# Redesigning a minibinder against a stress-response A/B barrel protein

The target was a bacterial stress-response A/B barrel domain-containing protein. Its binding site combined a helical surface, an adjoining loop and nearby strands.

Target sequence: MFHHVFFWLHNPADRDALIAGLESLRAIPQIRALHIGIPAATEQRDVVESGFAVSELMQFDSLADQKAYQDHPLHLRFVEQCGHLWSRVVVYDVEPI

Starting minibinder: GEELSPEEEKELIRRSIRLILRFFRQFEGLLEKDAKGKRFLSPADEARVEKALKKFVKKNKIVMDAEFIFRLYRQAIKYGGEETLLQMLESKYL

Co-folded model of the target and the binder:
Amino acid sequence: MFHHVFFWLHNPADRDALIAGLESLRAIPQIRALHIGIPAATEQRDVVESGFAVSELMQFDSLADQKAYQDHPLHLRFVEQCGHLWSRVVVYDVEPI
Amino acid sequence: GEELSPEEEKELIRRSIRLILRFFRQFEGLLEKDAKGKRFLSPADEARVEKALKKFVKKNKIVMDAEFIFRLYRQAIKYGGEETLLQMLESKYL
């Protein structure tokens, strides 16, 4: 399954701090893949959301692994250390078919 | 286990968050400021407030880790206060 998260920042200058926090999550063994991104420089269209500052795309082998990730000490530390940086978070949890 | 609807589970979490915010309001008078103007509790007050939080969480049957909530509180008072703590708890649990 895919866990795709988009972060808006209170202060755009905090982007690199958030990215560093997201990079620290790579040590969590339940994560099969992690891609960290910024809005792509594609054409502006009404259906394109480009207001976020940073995205993370995670893949898990199971819902149990995603739950274990949510409770993992490194994830809790990420929320503790970086949770004040973002003004909005949007999550898409996707089951591939 | 008892099966709650998704809406019932969210309402329990919202109630827990409101209780946690109210709990911490009683200690605002203990907050000090460092040289950069960031708020903190003295080490003695940290120990006292965390101990009180653990009892409060247990008494109110809040299904959240009291030690983690206290660490979020320490960050929240440093960077923004009650609104920051609310946002961090919502992002984690809702």
């Amino acid at each position: 399954m895919f866990h795709h998260v988009f972060f808006w920042l209170h202060n755009p200058a905090d982007r690199d701090a958030l990215i560093a926090g997201l990079e620290s999550l790579r040590a969590i063994p339940q994560i099969r893949a992690l891609h960290i991104g910024i809005p792509a420089a594609t054409e502006q269209r009404d259906v394109v959301e480009s207001g976020f500052a940073v995205s993370e795309l995670m893949q898990f082998d199971s819902l149990a692994d995603q739950k274990a990730y949510q409770d993992h000490p490194l994830h809790l530390r990420f929320v503790e250390q970086c949770g004040h940086l973002w003004s909005r978070v949007v999550v898409y949890d996707v089951e591939p078919i | 286990g008892e099966e709650l609807s998704p809406e019932e589970e969210k309402e329990l979490i919202r109630r827990s968050i409101r209780l946690i915010l109210r709990f911490f309001r009683q200690f605002e008078g203990l907050l000090e400021k460092d040289a950069k103007g960031k708020r903190f509790l003295s080490p003695a007050d940290e120990a006292r407030v965390e101990k009180a939080l653990k009892k409060f969480v247990k008494k109110n049957k809040i299904v959240m880790d009291a030690e983690f909530i206290f660490r979020l509180y320490r960050q929240a008072i440093k960077y923004g206060g009650e609104e920051t703590l609310l946002q961090m708890l919502e992002s984690k649990y809702l």

All structures and binding outcomes here were computed, and none was tested by experiment.

The starting binder engaged the site through two helices. From helix 3, Phe68 and Leu72 covered target Leu76 and Val79, Arg71 and Gln75 held target Glu80, and Tyr79 rested on target His84. Helix 4 contributed Thr84, Gln87, Met88, Ser91 and Lys92. Each variant was built from, and compared with, the best design so far, called the template.

## Variant 1

Changing binder Arg71 to His and Leu72 to Tyr, both in helix 3, was predicted to weaken binding greatly. The arginine had formed a salt bridge with target Glu80, and the leucine had fitted against target Val79 and Glu80. Histidine is mostly neutral and tyrosine is bulky, so lost charge and crowding were plausible causes, although the variant could not be placed reliably. The template was kept.

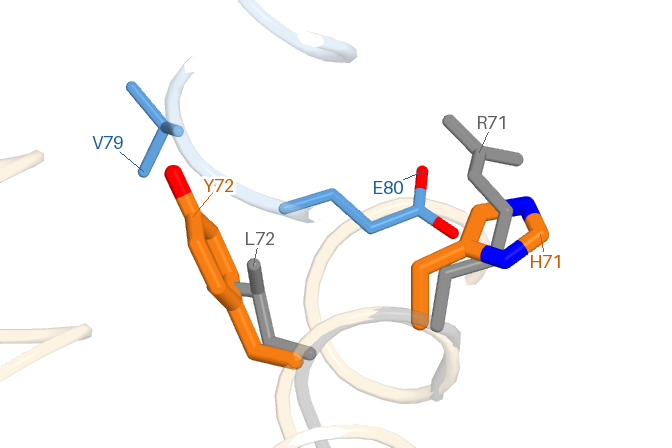
Binder Arg71 to His and Leu72 to Tyr, overlaid on the template's pose near target Val79 and Glu80, with old side chains gray, new ones orange and target residues blue. Throughout, dashed lines are the polar contacts of just the one model drawn; the text follows the consensus of the predictions, so the two can differ.

## Variant 2

Binder Tyr79 to His in helix 3, together with Gln87 to Leu in helix 4, was predicted to strengthen binding. The histidine maintained contact with target His84. The glutamine had hydrogen-bonded to target His10 and the backbone of Gly83 and Trp86, whereas leucine nestled against target Trp86 and Ser87. Burying a nonpolar side chain beside tryptophan may have been worth more than hydrogen bonds for which water competes, although neither change was tested alone. Both entered the template.

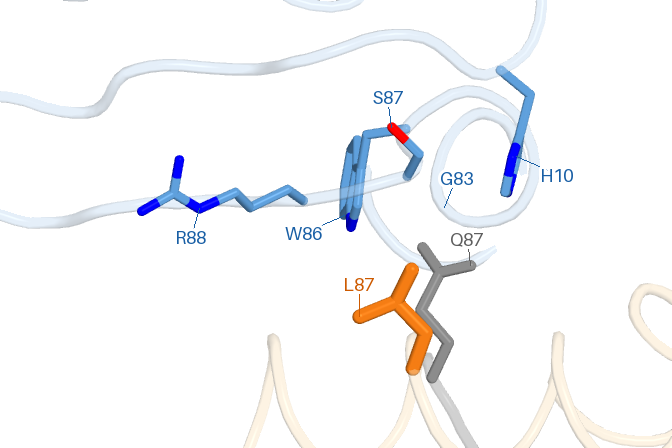
Binder Gln87 to Leu beside target His10, Gly83, Trp86, Ser87 and Arg88.

## Variant 3

Predicted binding weakened sharply when binder Leu87 and Ser91, in helix 4, were both changed to Met. Met87 touched the same target residues as leucine had. Met91 reached target Phe7 but gave up the serine's hydrogen bond to target Trp86. Binder Met88 also lost contact with target Glu80. Two long, flexible side chains may have fitted poorly here. Neither was retained.

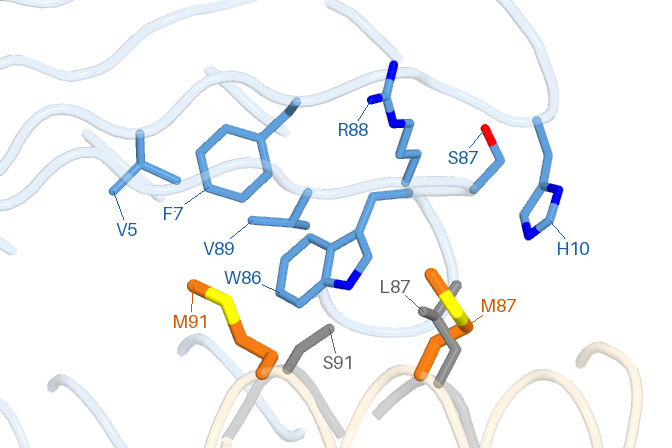
Binder Leu87 to Met and Ser91 to Met, with target residues including Phe7, Trp86 and Ser87.

## Variant 4

In binder helix 3, Phe68 to Gln and Leu72 to Ile were predicted to weaken binding substantially. Both new side chains left target Val79 and touched only Leu76. New contacts from binder Arg71 and Lys92 did not compensate. The nonpolar patch probably suited an aromatic ring better than an amide, and isoleucine's branching near the backbone may have altered the fit. The template stood.

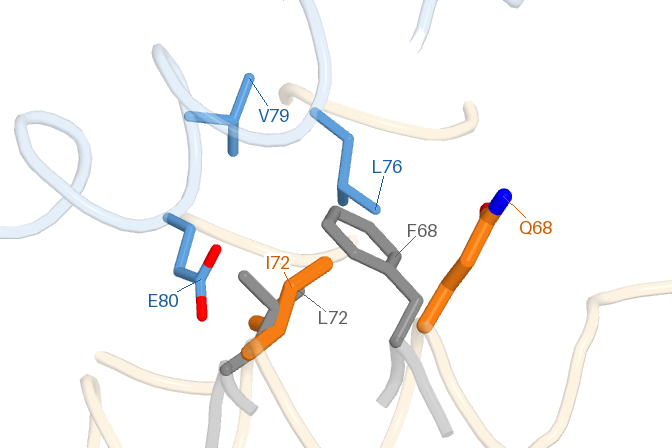
Binder Phe68 to Gln and Leu72 to Ile opposite target Leu76, Val79 and Glu80.

## Variant 5

With binder Phe68 and Leu72 both changed to Tyr, binding was predicted to be far weaker. The original pair had covered target Leu76, Val79 and Glu80, but the variant gave no trustworthy arrangement to compare. Tyrosine added hydroxyls, which are costly to bury without partners, and considerable bulk at position 72. Either could have disturbed the patch. Both changes were dropped.

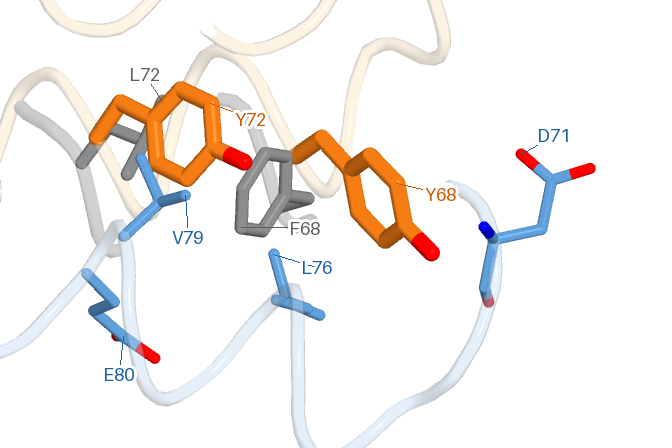
Binder Phe68 to Tyr and Leu72 to Tyr with target Asp71, Leu76, Val79 and Glu80.

## Variant 6

Binder Arg71 to Lys in helix 3 and Met88 to Gln in helix 4 weakened predicted binding severely. Both original residues had leaned on target Glu80, and the methionine also covered target Gly83. The variant's placement was uncertain. Lysine preserved the charge but lacked arginine's broad guanidinium group, while glutamine may have been too polar to replace methionine. The template remained.

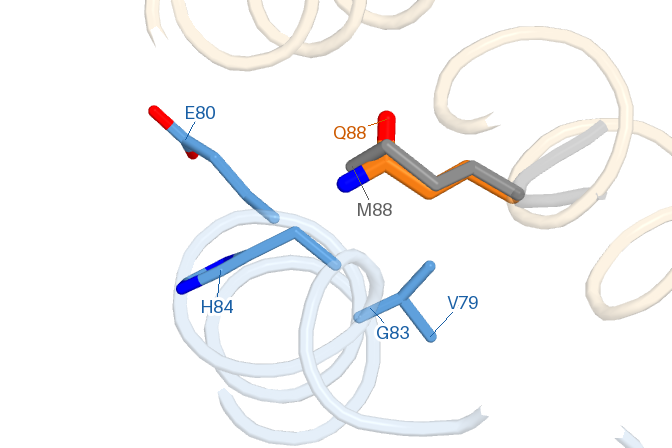
Binder Met88 to Gln, superimposed on the template's pose, with target Val79, Glu80, Gly83 and His84.

## Variant 7

Changing binder His79 to Asn and Leu87 to Phe was predicted to weaken binding by a wide margin. Asparagine still met target His84, though without a ring to lay against it. Phenylalanine kept contact with target Trp86 but lost Ser87. Either the larger shape at binder position 87 or the missing ring at 79 could have been responsible. The variant was set aside.

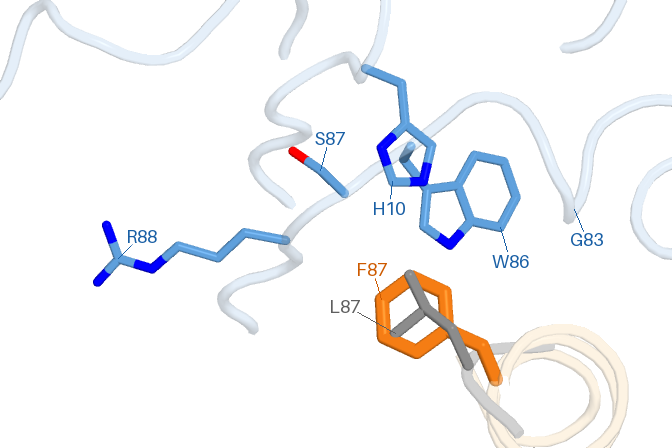
Binder Leu87 to Phe among target His10, Gly83, Trp86, Ser87 and Arg88.

## Variant 8

Binder Arg71 to Lys and Leu72 to Gly were predicted to weaken binding greatly. The template's residues had gripped target Val79 and Glu80, but no dependable complex emerged for the variant. Glycine removed the nonpolar side chain and may have loosened helix 3, while lysine may have paired less well with the glutamate. Neither change was kept.

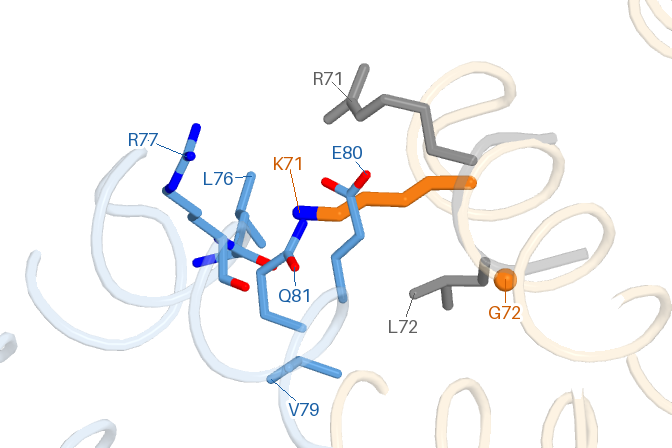
Binder Arg71 to Lys and Leu72 to Gly, laid onto the template's pose, with target residues including Leu76, Val79 and Glu80.

## Variant 9

Binder Glu50 to Ala in helix 2 and Glu67 to Asp in helix 3 were predicted to strengthen binding. Neither position touched the target consistently, before or after. At the binder's tail, Leu94 gained a hydrogen bond from its backbone to target His75 and a contact with target Val89. The contacts did not explain how these changes acted. This variant became the template.

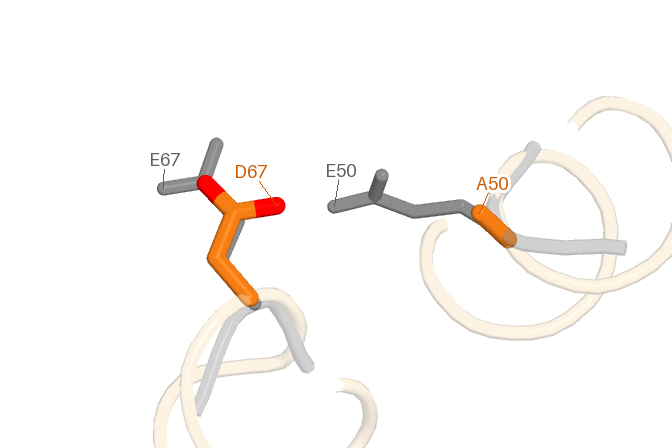
Binder Glu50 to Ala and Glu67 to Asp, with no target residue close enough to draw.

## Variant 10

Changing binder Leu86 in helix 4 and the terminal Leu94 to Ala left predicted binding about the same. Binder position 86 had no lasting target contact in either form. Ala94 lost target Val89 but kept the backbone hydrogen bond to target His75, suggesting that the leucine side chain was dispensable. Binder Glu9 also lost a salt bridge with target Lys67. The template was unchanged.

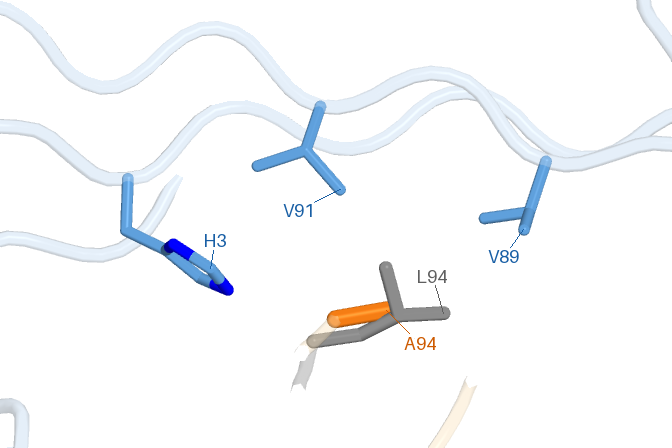
Binder Leu94 to Ala near target His3, Val89 and Val91.

## Variant 11

Predicted binding fell steeply with binder Phe68 to Ala and Arg71 to Ala, and the variant had no reliable position on the target. Alanine offered neither a ring for the patch around target Leu76 nor a charge for target Glu80, so helix 3 probably lost much of its hold. Both changes were discarded.

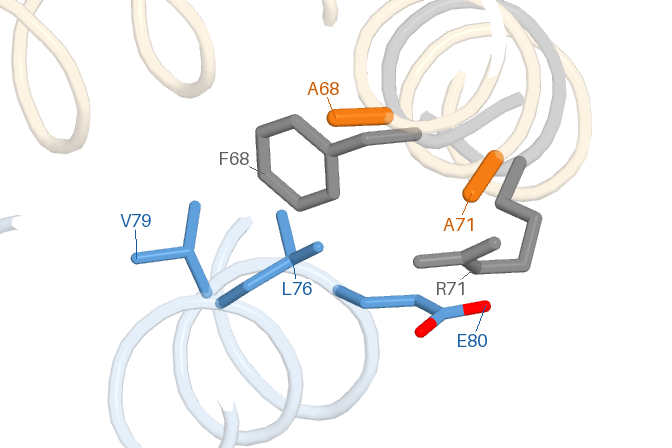
Binder Phe68 to Ala and Arg71 to Ala facing target Leu76, Val79 and Glu80.

## Variant 12

Binder Arg71 to Ile in helix 3 and Lys92 to Leu in helix 4 were predicted to weaken binding severely. In the template, the arginine paired with target Glu80, while the lysine paired with target Asp71 and lay against Leu76. The new complex was too uncertain to interpret, but removing both positive partners of these acidic residues was a likely cause. The template was retained.

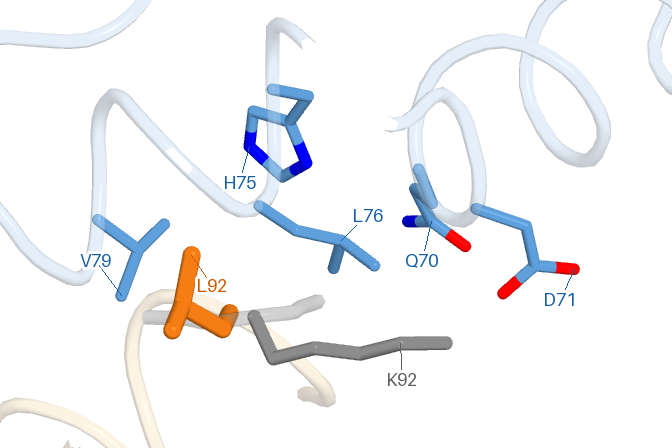
Binder Lys92 to Leu, overlaid on the template's pose, with target residues including Asp71, His75 and Leu76.

## Variant 13

Together, binder His79 to Tyr and Leu94 to Ala were predicted to strengthen binding. Tyrosine, the starting residue, rested on target His84 as histidine had. Ala94 again gave up target Val89 while keeping its backbone bond to target His75. Because that trimming had appeared neutral in variant 10, the larger ring was the likelier contributor, though it was not tested alone. Both changes were carried forward.

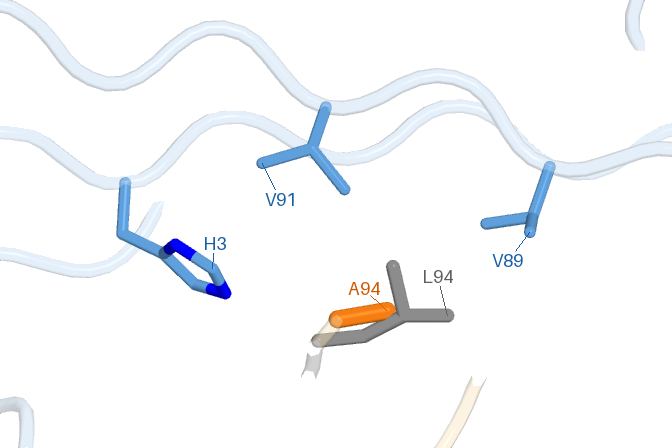
Binder Leu94 to Ala beside target His3, Val89 and Val91.

## Variant 14

Reverting binder Leu87 to Gln and Ala94 to Leu weakened predicted binding greatly. Where leucine had sat against target Trp86 and Ser87, glutamine only grazed the surface, without recovering its original hydrogen bonds. The binder's tail released target His75, and binder Glu9 and Lys92 lost their salt bridges to target Lys67 and Asp71. Losing the nonpolar anchor at 87 may have unsettled the wider interface. The template stood.

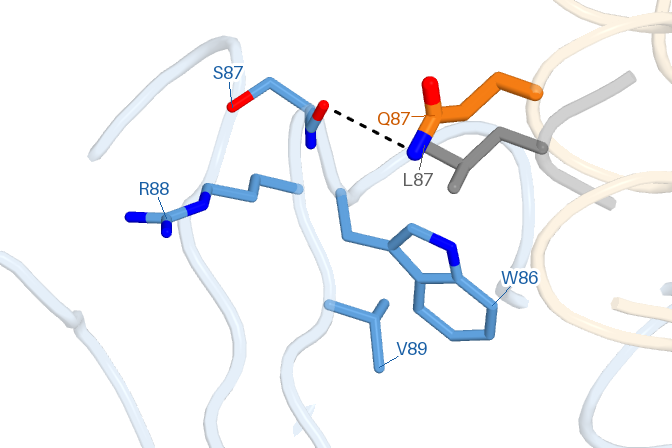
Binder Leu87 to Gln with target Trp86, Ser87, Arg88 and Val89.

## Variant 15

Binder Glu28 to Asp in helix 1 and Ala47 to Lys in helix 2 were predicted to weaken binding. Neither position made persistent target contact in either design, so the contacts left this result unexplained. Neither change was adopted.

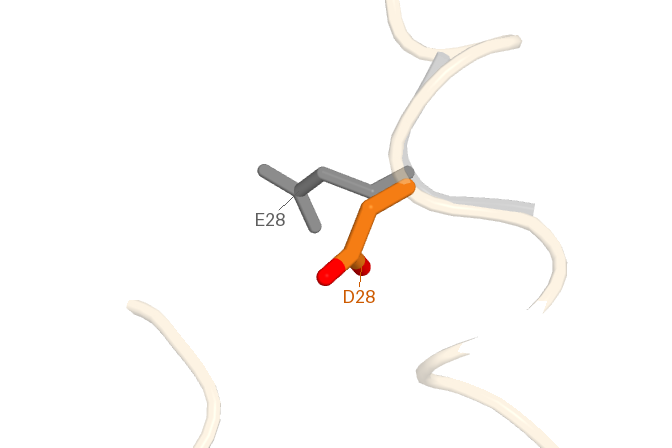
Binder Glu28 to Asp, with no target residue near enough to show.

## Variant 16

Predicted binding weakened with binder Glu32 to Gln in strand 1 and Tyr79 to His in helix 3. Position 32 had no regular target partner, and histidine preserved the contact with target His84, but binder Glu9 lost its salt bridge to target Lys67. The result was consistent with a preference for tyrosine at 79, although the other change may have contributed. The template was kept.

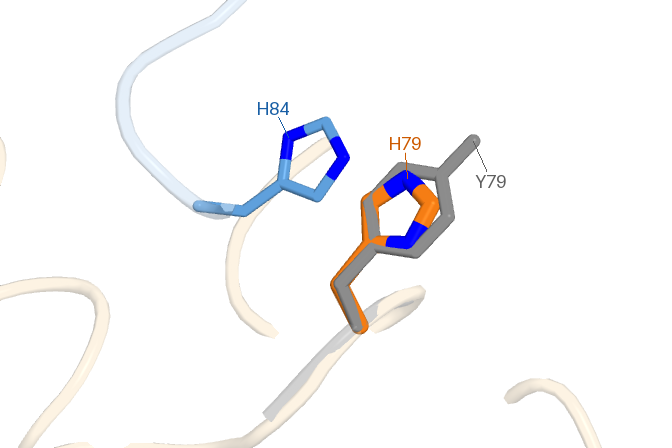
Binder Tyr79 to His against target His84.

## The final design and the target's preferences

Variant 13 was the best overall, with a confidently modelled interface and far stronger predicted binding than the start. It carried Glu50 to Ala, Glu67 to Asp, Gln87 to Leu and Leu94 to Ala.

Final sequence: GEELSPEEEKELIRRSIRLILRFFRQFEGLLEKDAKGKRFLSPADEARVAKALKKFVKKNKIVMDADFIFRLYRQAIKYGGEETLLLMLESKYA

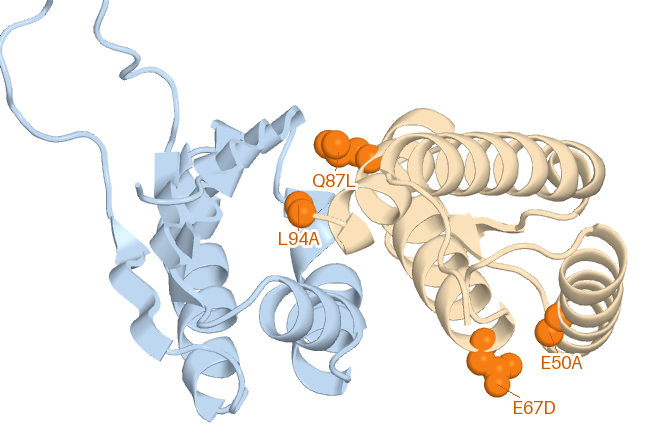
The final complex, with the target pale blue, the binder pale orange and side chains that differ from the start as orange spheres.

The predictions favored a closely fitted nonpolar center: binder Phe68 and Leu72 over target Leu76 and Val79, binder Met88 over target Gly83, and binder Leu87 beside target Trp86. Around it, they favored salt bridges from binder Arg71, Lys92 and Glu9 to target Glu80, Asp71 and Lys67, respectively. Binder position 79 appeared to suit a ring, preferably tyrosine, against target His84, and position 91 a small hydrogen-bonding side chain for target Trp86. At binder position 94, a backbone contact seemed sufficient.

Because changes came in pairs, these individual preferences remained inferences. The predictions disfavored every variant that replaced binder Arg71, and every one that made the nonpolar center bulkier, smaller, differently branched or more polar.